# Designing an antibody against a nucleotidyl transferase domain protein

The target is a polymerase nucleotidyl transferase domain-containing protein from Thermoproteaceae, possibly just one domain of it.

Target sequence: MDKWIEIAKAREGEIRARVKQYITERCPSADVVLFGSRARGDYHALSDWDLAIITPAGKYAVVHEEFGQAVYLPLSALNDILTSSMLILDIAHDGVLLCGKGDYWHILLKKVKEYVSEKGLIRTREGWYPAAAEQAL

The binder is an antibody Fv with heavy and light variable domains.

Starting design: VH: EVQLLESGGGLVQPGGSLRLSCAASGFTLGLATMGWVRQAPGKGLEWVSSIRMYLDLIYYADSVKGRFTISRDNSKNTLYLQMNSLRAEDTAVYYCAKYALERRSYFPKYWGQGTLVTVSS VL: DIQMTQSPSSLSASVGDRVTITCRASQYLVFMLNWYQQKPGKAPKLLIYSASRLQSGVPSRFSGSGSGTDFTLTISSLQPEDFATYYCQQDFTPYLTFGQGTKVEIK

The predicted pose of the binder on its target:
Amino acid sequence: MDKWIEIAKAREGEIRARVKQYITERCPSADVVLFGSRARGDYHALSDWDLAIITPAGKYAVVHEEFGQAVYLPLSALNDILTSSMLILDIAHDGVLLCGKGDYWHILLKKVKEYVSEKGLIRTREGWYPAAAEQAL
Amino acid sequence: EVQLLESGGGLVQPGGSLRLSCAASGFTLGLATMGWVRQAPGKGLEWVSSIRMYLDLIYYADSVKGRFTISRDNSKNTLYLQMNSLRAEDTAVYYCAKYALERRSYFPKYWGQGTLVTVSS
Amino acid sequence: DIQMTQSPSSLSASVGDRVTITCRASQYLVFMLNWYQQKPGKAPKLLIYSASRLQSGVPSRFSGSGSGTDFTLTISSLQPEDFATYYCQQDFTPYLTFGQGTKVEIK
């Protein structure tokens, strides 16, 4: 019983160390943003660490890591990502900047705000949808 | 009830060192996001340093980076600010703060009374 | 760094007046801006967080509005105890910055 608790604590500590290293290695060249359950505050000790890595250029990718996921969001691809993925909208809505100067994060947030406003989107439990003003009764 | 009590301020010569302490009660300091904010006489507020809950990510203002070190001793429930290579422009009241996390924002919410650091020949 | 510019730097007003203080950020903050009140010789006191959320125990005559780069603190009916310096502060980045302050004097 106590041995299983110690194993779980050691595993949690290993994951935290890996996440911290992953973040700090990327801070010099990116804005690193926490999203998902940990950013919303509805998480437990073993919940995923969901990270957005925002850069001026590169390729959009969703990478599975042992600690959770890393989503690479190049600003150069932002218009394409906005038209094909709801994930970036959730990142912008929930995200907390962990490191970087915030220049890339600021641009992403502004672009998402403009897109959401332009398309008239609202957030629901099921995702992002046009406002109900277009609904037929 | 959250309480923060700073100590260790005083008069020091330029190039000297000083260590500030912030004794915390009413919460577990090691599980909190904490920081230091200073105010030079007759001037505005200036953020100095923070240490975040969870990963213990540490942040410094450019004006103090390389000279100041934030740390904590969880067994004493105490936050520290080690200040080296002190300059006249470091003269200020130094406040310890406990941050709140609300709507994805980390911001100073609970403040100590402050401790005065005077850097003068 | 994110620069925070408050306007005005100081003002004088009568009890009962409506007072408006503005804060402009050098970049987009969403809603990540807070307001503090500081009286001489005292630590700052949180008034408003997340642009518009009133901190518990703060009188309802205080309100905050704005988003993005332009934010406003309003005191709807100035009281004698509101003589203080007011600061805006951004937490959009982990590198916090404060406005230069606005001193409110009772005429």

The site includes a helix bearing R16, V19 and K20, nearby W49, the stretch from A92 into the V96–L98 strand, and a helix bearing W105 to K113. Binder residues carry the prefix H: (heavy) or L: (light) and are numbered sequentially along each chain. Unprefixed residues belong to the target.

All structures and outcomes here come from computation, not from experiment. Each candidate makes one change to the running best, initially the starting design, and is compared with it.

## CDR-H2 and CDR-H3

Problem: What does H:R52V do to predicted binding?

Solution: It is far weaker, so the change is dropped. The arginine hydrogen-bonds to the L97 backbone, while the valine candidate has no reliable modelled pose. Valine's short, nonpolar side chain cannot make that bond, which suggests the bond is an anchor.

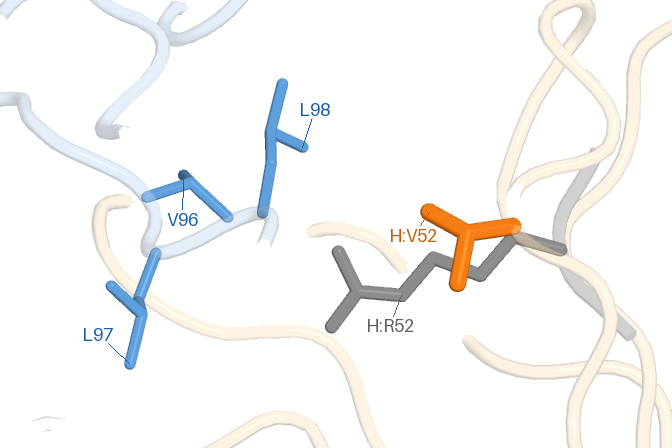
H:R52V near V96, L97 and L98, with the old side chain gray, the new one orange and target residues blue. Only one of the repeated predictions is pictured each time, with dashes for its possible hydrogen bonds; the text counts only contacts that most of the models share.

Problem: How does H:R104Y fare?

Solution: It scores far below the running best in the model. The arginine hydrogen-bonds to the A92 and H93 backbone and lies against H93, D94 and V96. With tyrosine, the binder cannot be placed with confidence. A rigid ring probably cannot present a donor to this backbone as a flexible chain can.

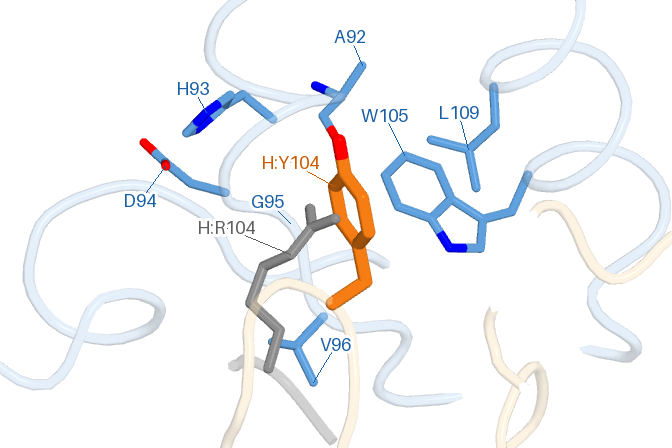
H:R104Y with the A92–V96 stretch, W105 and L109.

Problem: What follows from H:L57Y?

Solution: A large predicted loss. The leucine rests against K20, and no dependable pose emerges with tyrosine. The ring may be too bulky to sit beside this helix.

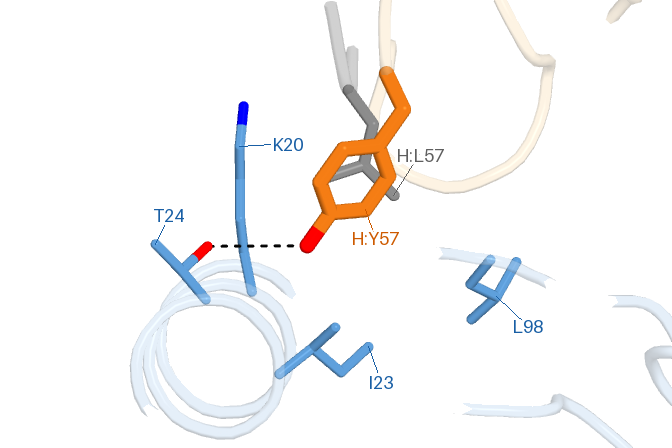
H:L57Y beside K20, I23, T24 and L98.

Problem: How does H:R104I compare with the running best?

Solution: It underperforms badly in silico. The pose is again uncertain. Isoleucine is branched and has no side-chain donor, so it cannot replace arginine's bonds to A92 and H93. Hydrophobic contact alone seems insufficient here.

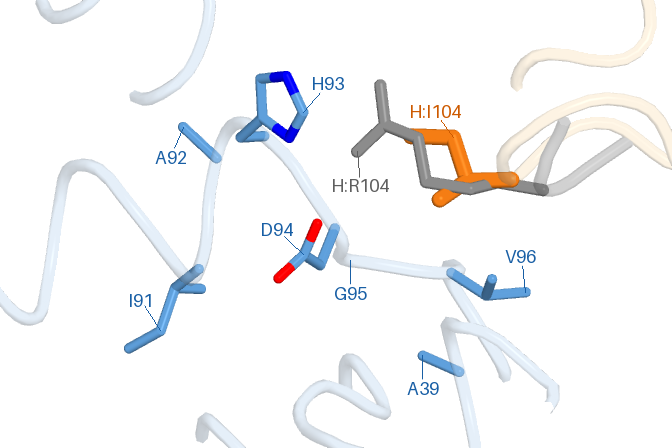
H:R104I with A39 and the I91–V96 stretch.

Problem: What is the effect of H:L55F?

Solution: It is predicted to weaken binding greatly. The leucine nestles among R16, V19 and W49, and its backbone hydrogen-bonds to K20. Phenylalanine yields no trustworthy pose. Both side chains are hydrophobic, so shape or size is the likelier obstacle.

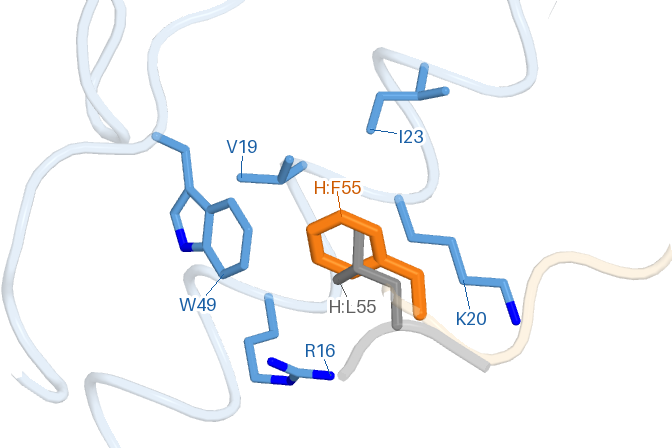
H:L55F among R16, V19, K20, I23 and W49.

## CDR-L1 and CDR-H2

Problem: What happens with L:Y28A?

Solution: Predicted binding is weaker. The tyrosine lies across H106, L109 and K110, whereas alanine reaches only H106. Elsewhere, H:R104 loses its bond to the H93 backbone. The broad ring appears useful for covering this helix face.

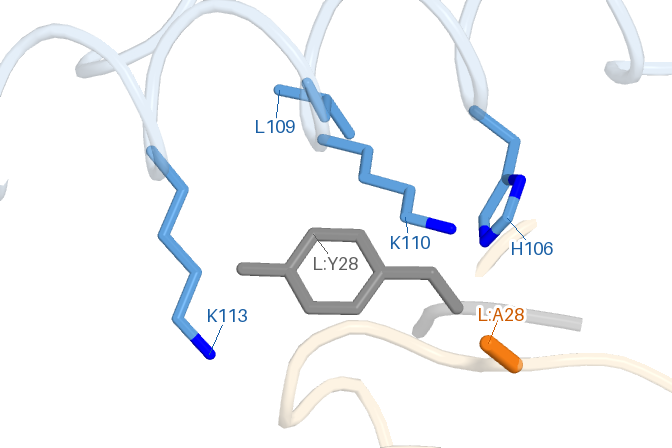
L:Y28A beside H106, L109, K110 and K113.

Problem: Where does H:L55P leave the design?

Solution: Far below the running best in predicted binding. The leucine's fit against R16, V19 and W49 gives way to an unresolved pose. Proline has less reach and restricts the backbone, so it may both underfill the space and distort the loop that bonds to K20.

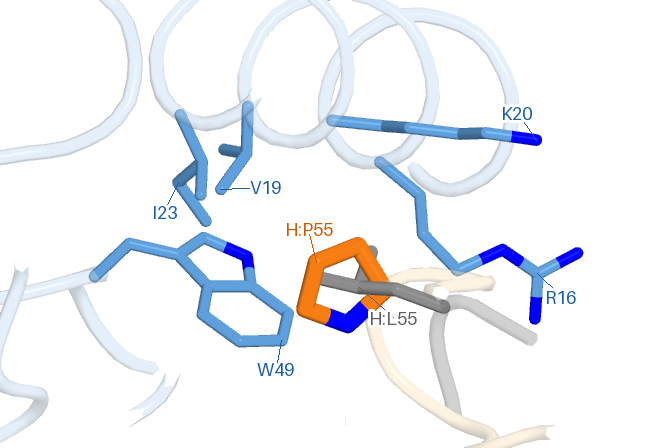
H:L55P among R16, V19, K20, I23 and W49.

Problem: What does L:V30S do?

Solution: Predicted binding is about the same, and the starting design remains the running best. Valine touches L109, while serine makes no lasting contact with the target. That hydrophobic contact apparently contributes little.

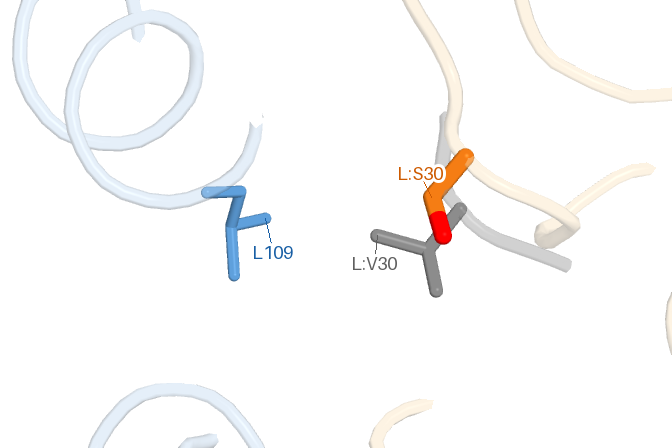
L:V30S next to L109.

## The heavy-chain loops around H93, V96 and W49

Problem: How does H:R104Q fare?

Solution: It outperforms the running best in silico and takes its place. Glutamine keeps the backbone hydrogen bonds to A92 and H93 and adds one to G95. It still lies against H93 and D94, though no longer V96. Its amide can both donate and accept hydrogen bonds. Alongside the tyrosine and isoleucine results, this suggests a need for a flexible polar chain, with no positive charge required.

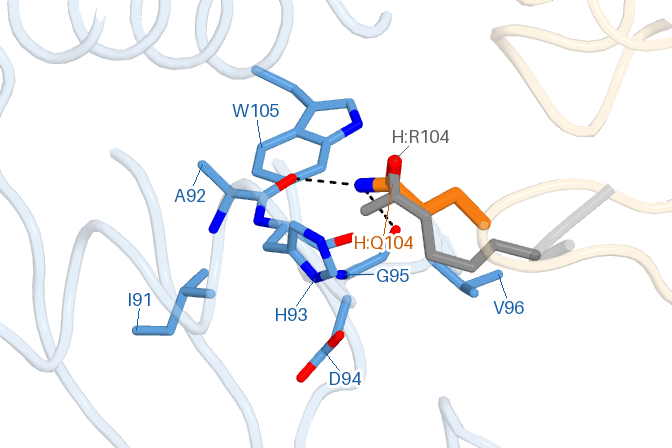
H:R104Q with the I91–V96 stretch and W105.

Problem: With H:Q104 in place, what does H:R103N do?

Solution: It is predicted to weaken binding. The arginine only grazes H93, and asparagine has no persistent target contact. Elsewhere, the H:D56 backbone gains a hydrogen bond to K20, while H:Y54 loses contact with L98. These shifts do not clearly explain the result.

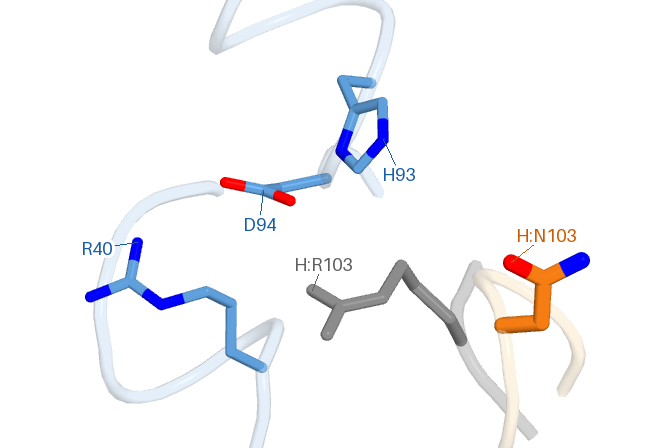
H:R103N near R40, H93 and D94.

Problem: What comes of H:Y106W?

Solution: A predicted loss. Both rings rest on V96. H:Y54 gains packing against R38 but loses it against L98, and the L:Y28 backbone gains a hydrogen bond to H106. The larger ring may nudge the binder's seating, but the contacts give no clear cause.

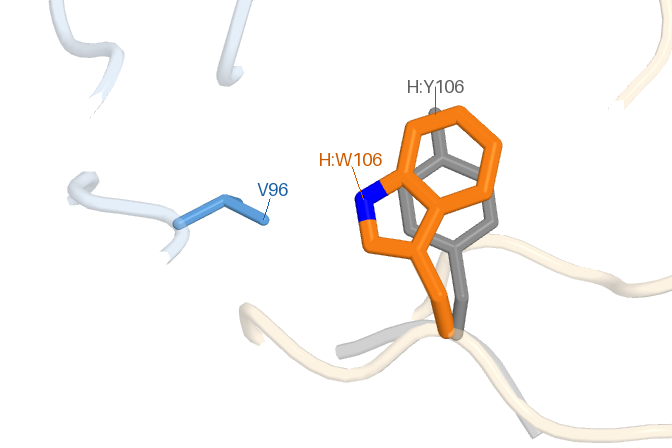
H:Y106W next to V96.

Problem: How does H:L55W compare?

Solution: Predicted binding is much weaker. In the running best, the leucine fits against R16, V19, K20 and W49, with its backbone bonded to K20. Tryptophan leaves the pose in doubt. Together with phenylalanine and proline, this points to a space closely matched to leucine's shape.

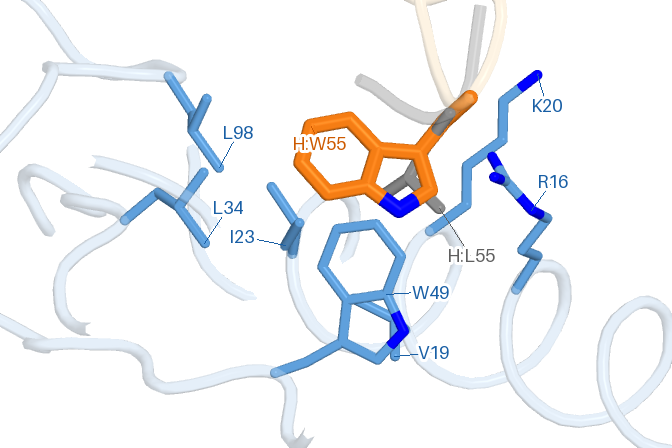
H:L55W among R16, V19, K20, I23, L34, W49 and L98.

Problem: What is the effect of H:Y106K?

Solution: The candidate underperforms in silico. Lysine only brushes V96, where tyrosine sits against it, and H:Y54 loses a hydrogen bond to the R38 backbone. Since tryptophan keeps the V96 contact and also scores lower, tyrosine's particular fit probably matters beyond simply touching V96.

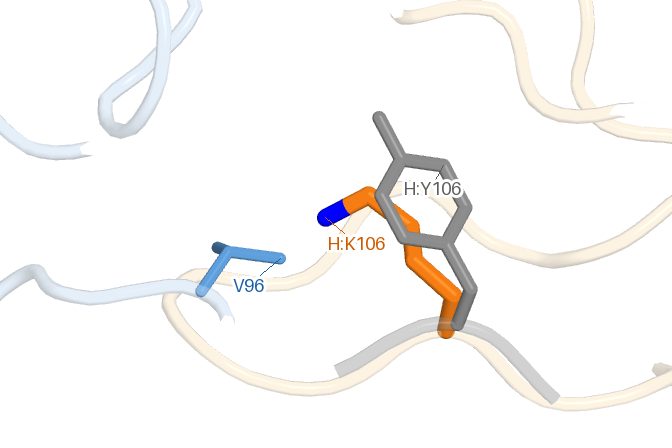
H:Y106K next to V96.

## CDR-L1 and CDR-L3

Problem: What follows from L:V30D?

Solution: Predicted binding is stronger, and the change joins H:R104Q in the running best. Valine's contact with L109 is exchanged for a salt bridge to K113. Serine also gives up L109 but brings no gain, so the negative charge is the likely source of the benefit.

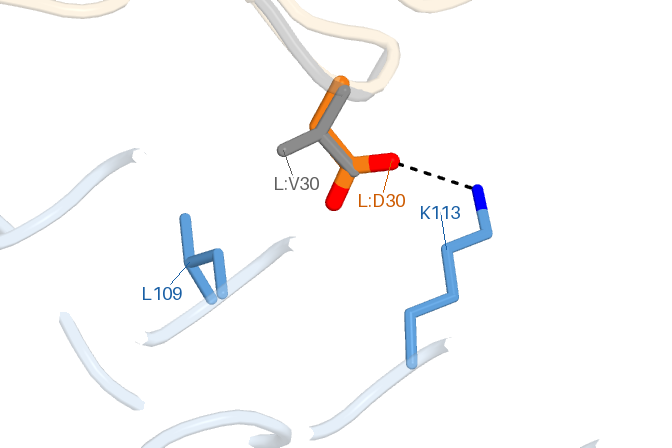
L:V30D beside L109 and K113.

Problem: What does L:D91A do?

Solution: It brings a predicted gain and is carried forward. Neither residue makes steady contact with the target. Elsewhere, H:L101 gains contact with V96, H:Y54 loses its L34 contact and its bond to the R38 backbone, and H:L55 stops packing against K20. The effect seems indirect, perhaps through loop arrangement, and the contacts do not settle why.

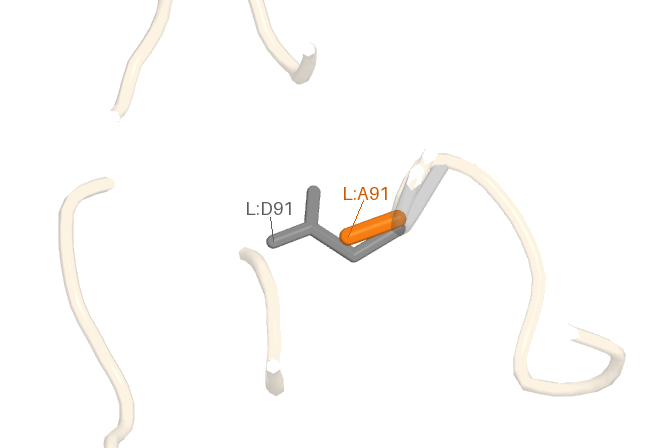
L:D91A, with no target residue close enough to be drawn.

## The whole interface

The best design overall combines H:R104Q, L:V30D and L:D91A. Its predicted binding is far stronger than that of the starting design, and its interface is modelled with confidence.

Final design: VH: EVQLLESGGGLVQPGGSLRLSCAASGFTLGLATMGWVRQAPGKGLEWVSSIRMYLDLIYYADSVKGRFTISRDNSKNTLYLQMNSLRAEDTAVYYCAKYALERQSYFPKYWGQGTLVTVSS VL: DIQMTQSPSSLSASVGDRVTITCRASQYLDFMLNWYQQKPGKAPKLLIYSASRLQSGVPSRFSGSGSGTDFTLTISSLQPEDFATYYCQQAFTPYLTFGQGTKVEIK

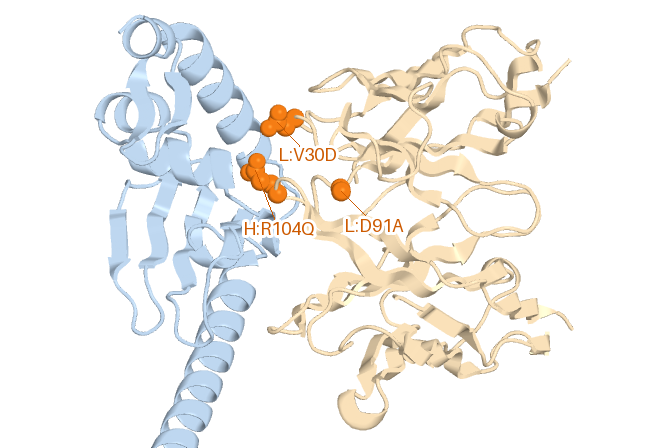
The final complex, with the target pale blue, the binder pale orange and the side chains that differ from the start as orange spheres.

## What this target wants from a binder

Along the A92–L98 stretch, the predictions favor side chains that hydrogen-bond to the target's backbone. H:Q104 engages A92, H93 and G95, and H:R52 engages L97. H:Y59 bonds to L98, though no candidate tests it.

On the R16–K20 helix, they favor leucine: H:L55 against R16, V19 and W49, and H:L57 against K20 and L98. Tyrosine is the preferred residue of those tried at H:106, over V96.

On the W105–K113 helix, they favor a broad ring at L:28 and an acidic side chain at L:30, opposite K113. The untested L:F92 also covers this helix. Away from direct contact, they prefer arginine to asparagine at H:103 and alanine to aspartate at L:91, for unclear reasons.

The predictions weigh most heavily against aromatic rings at H:55, H:57 and H:104, proline at H:55, and branched nonpolar residues in place of the backbone-bonding side chains at H:52 and H:104.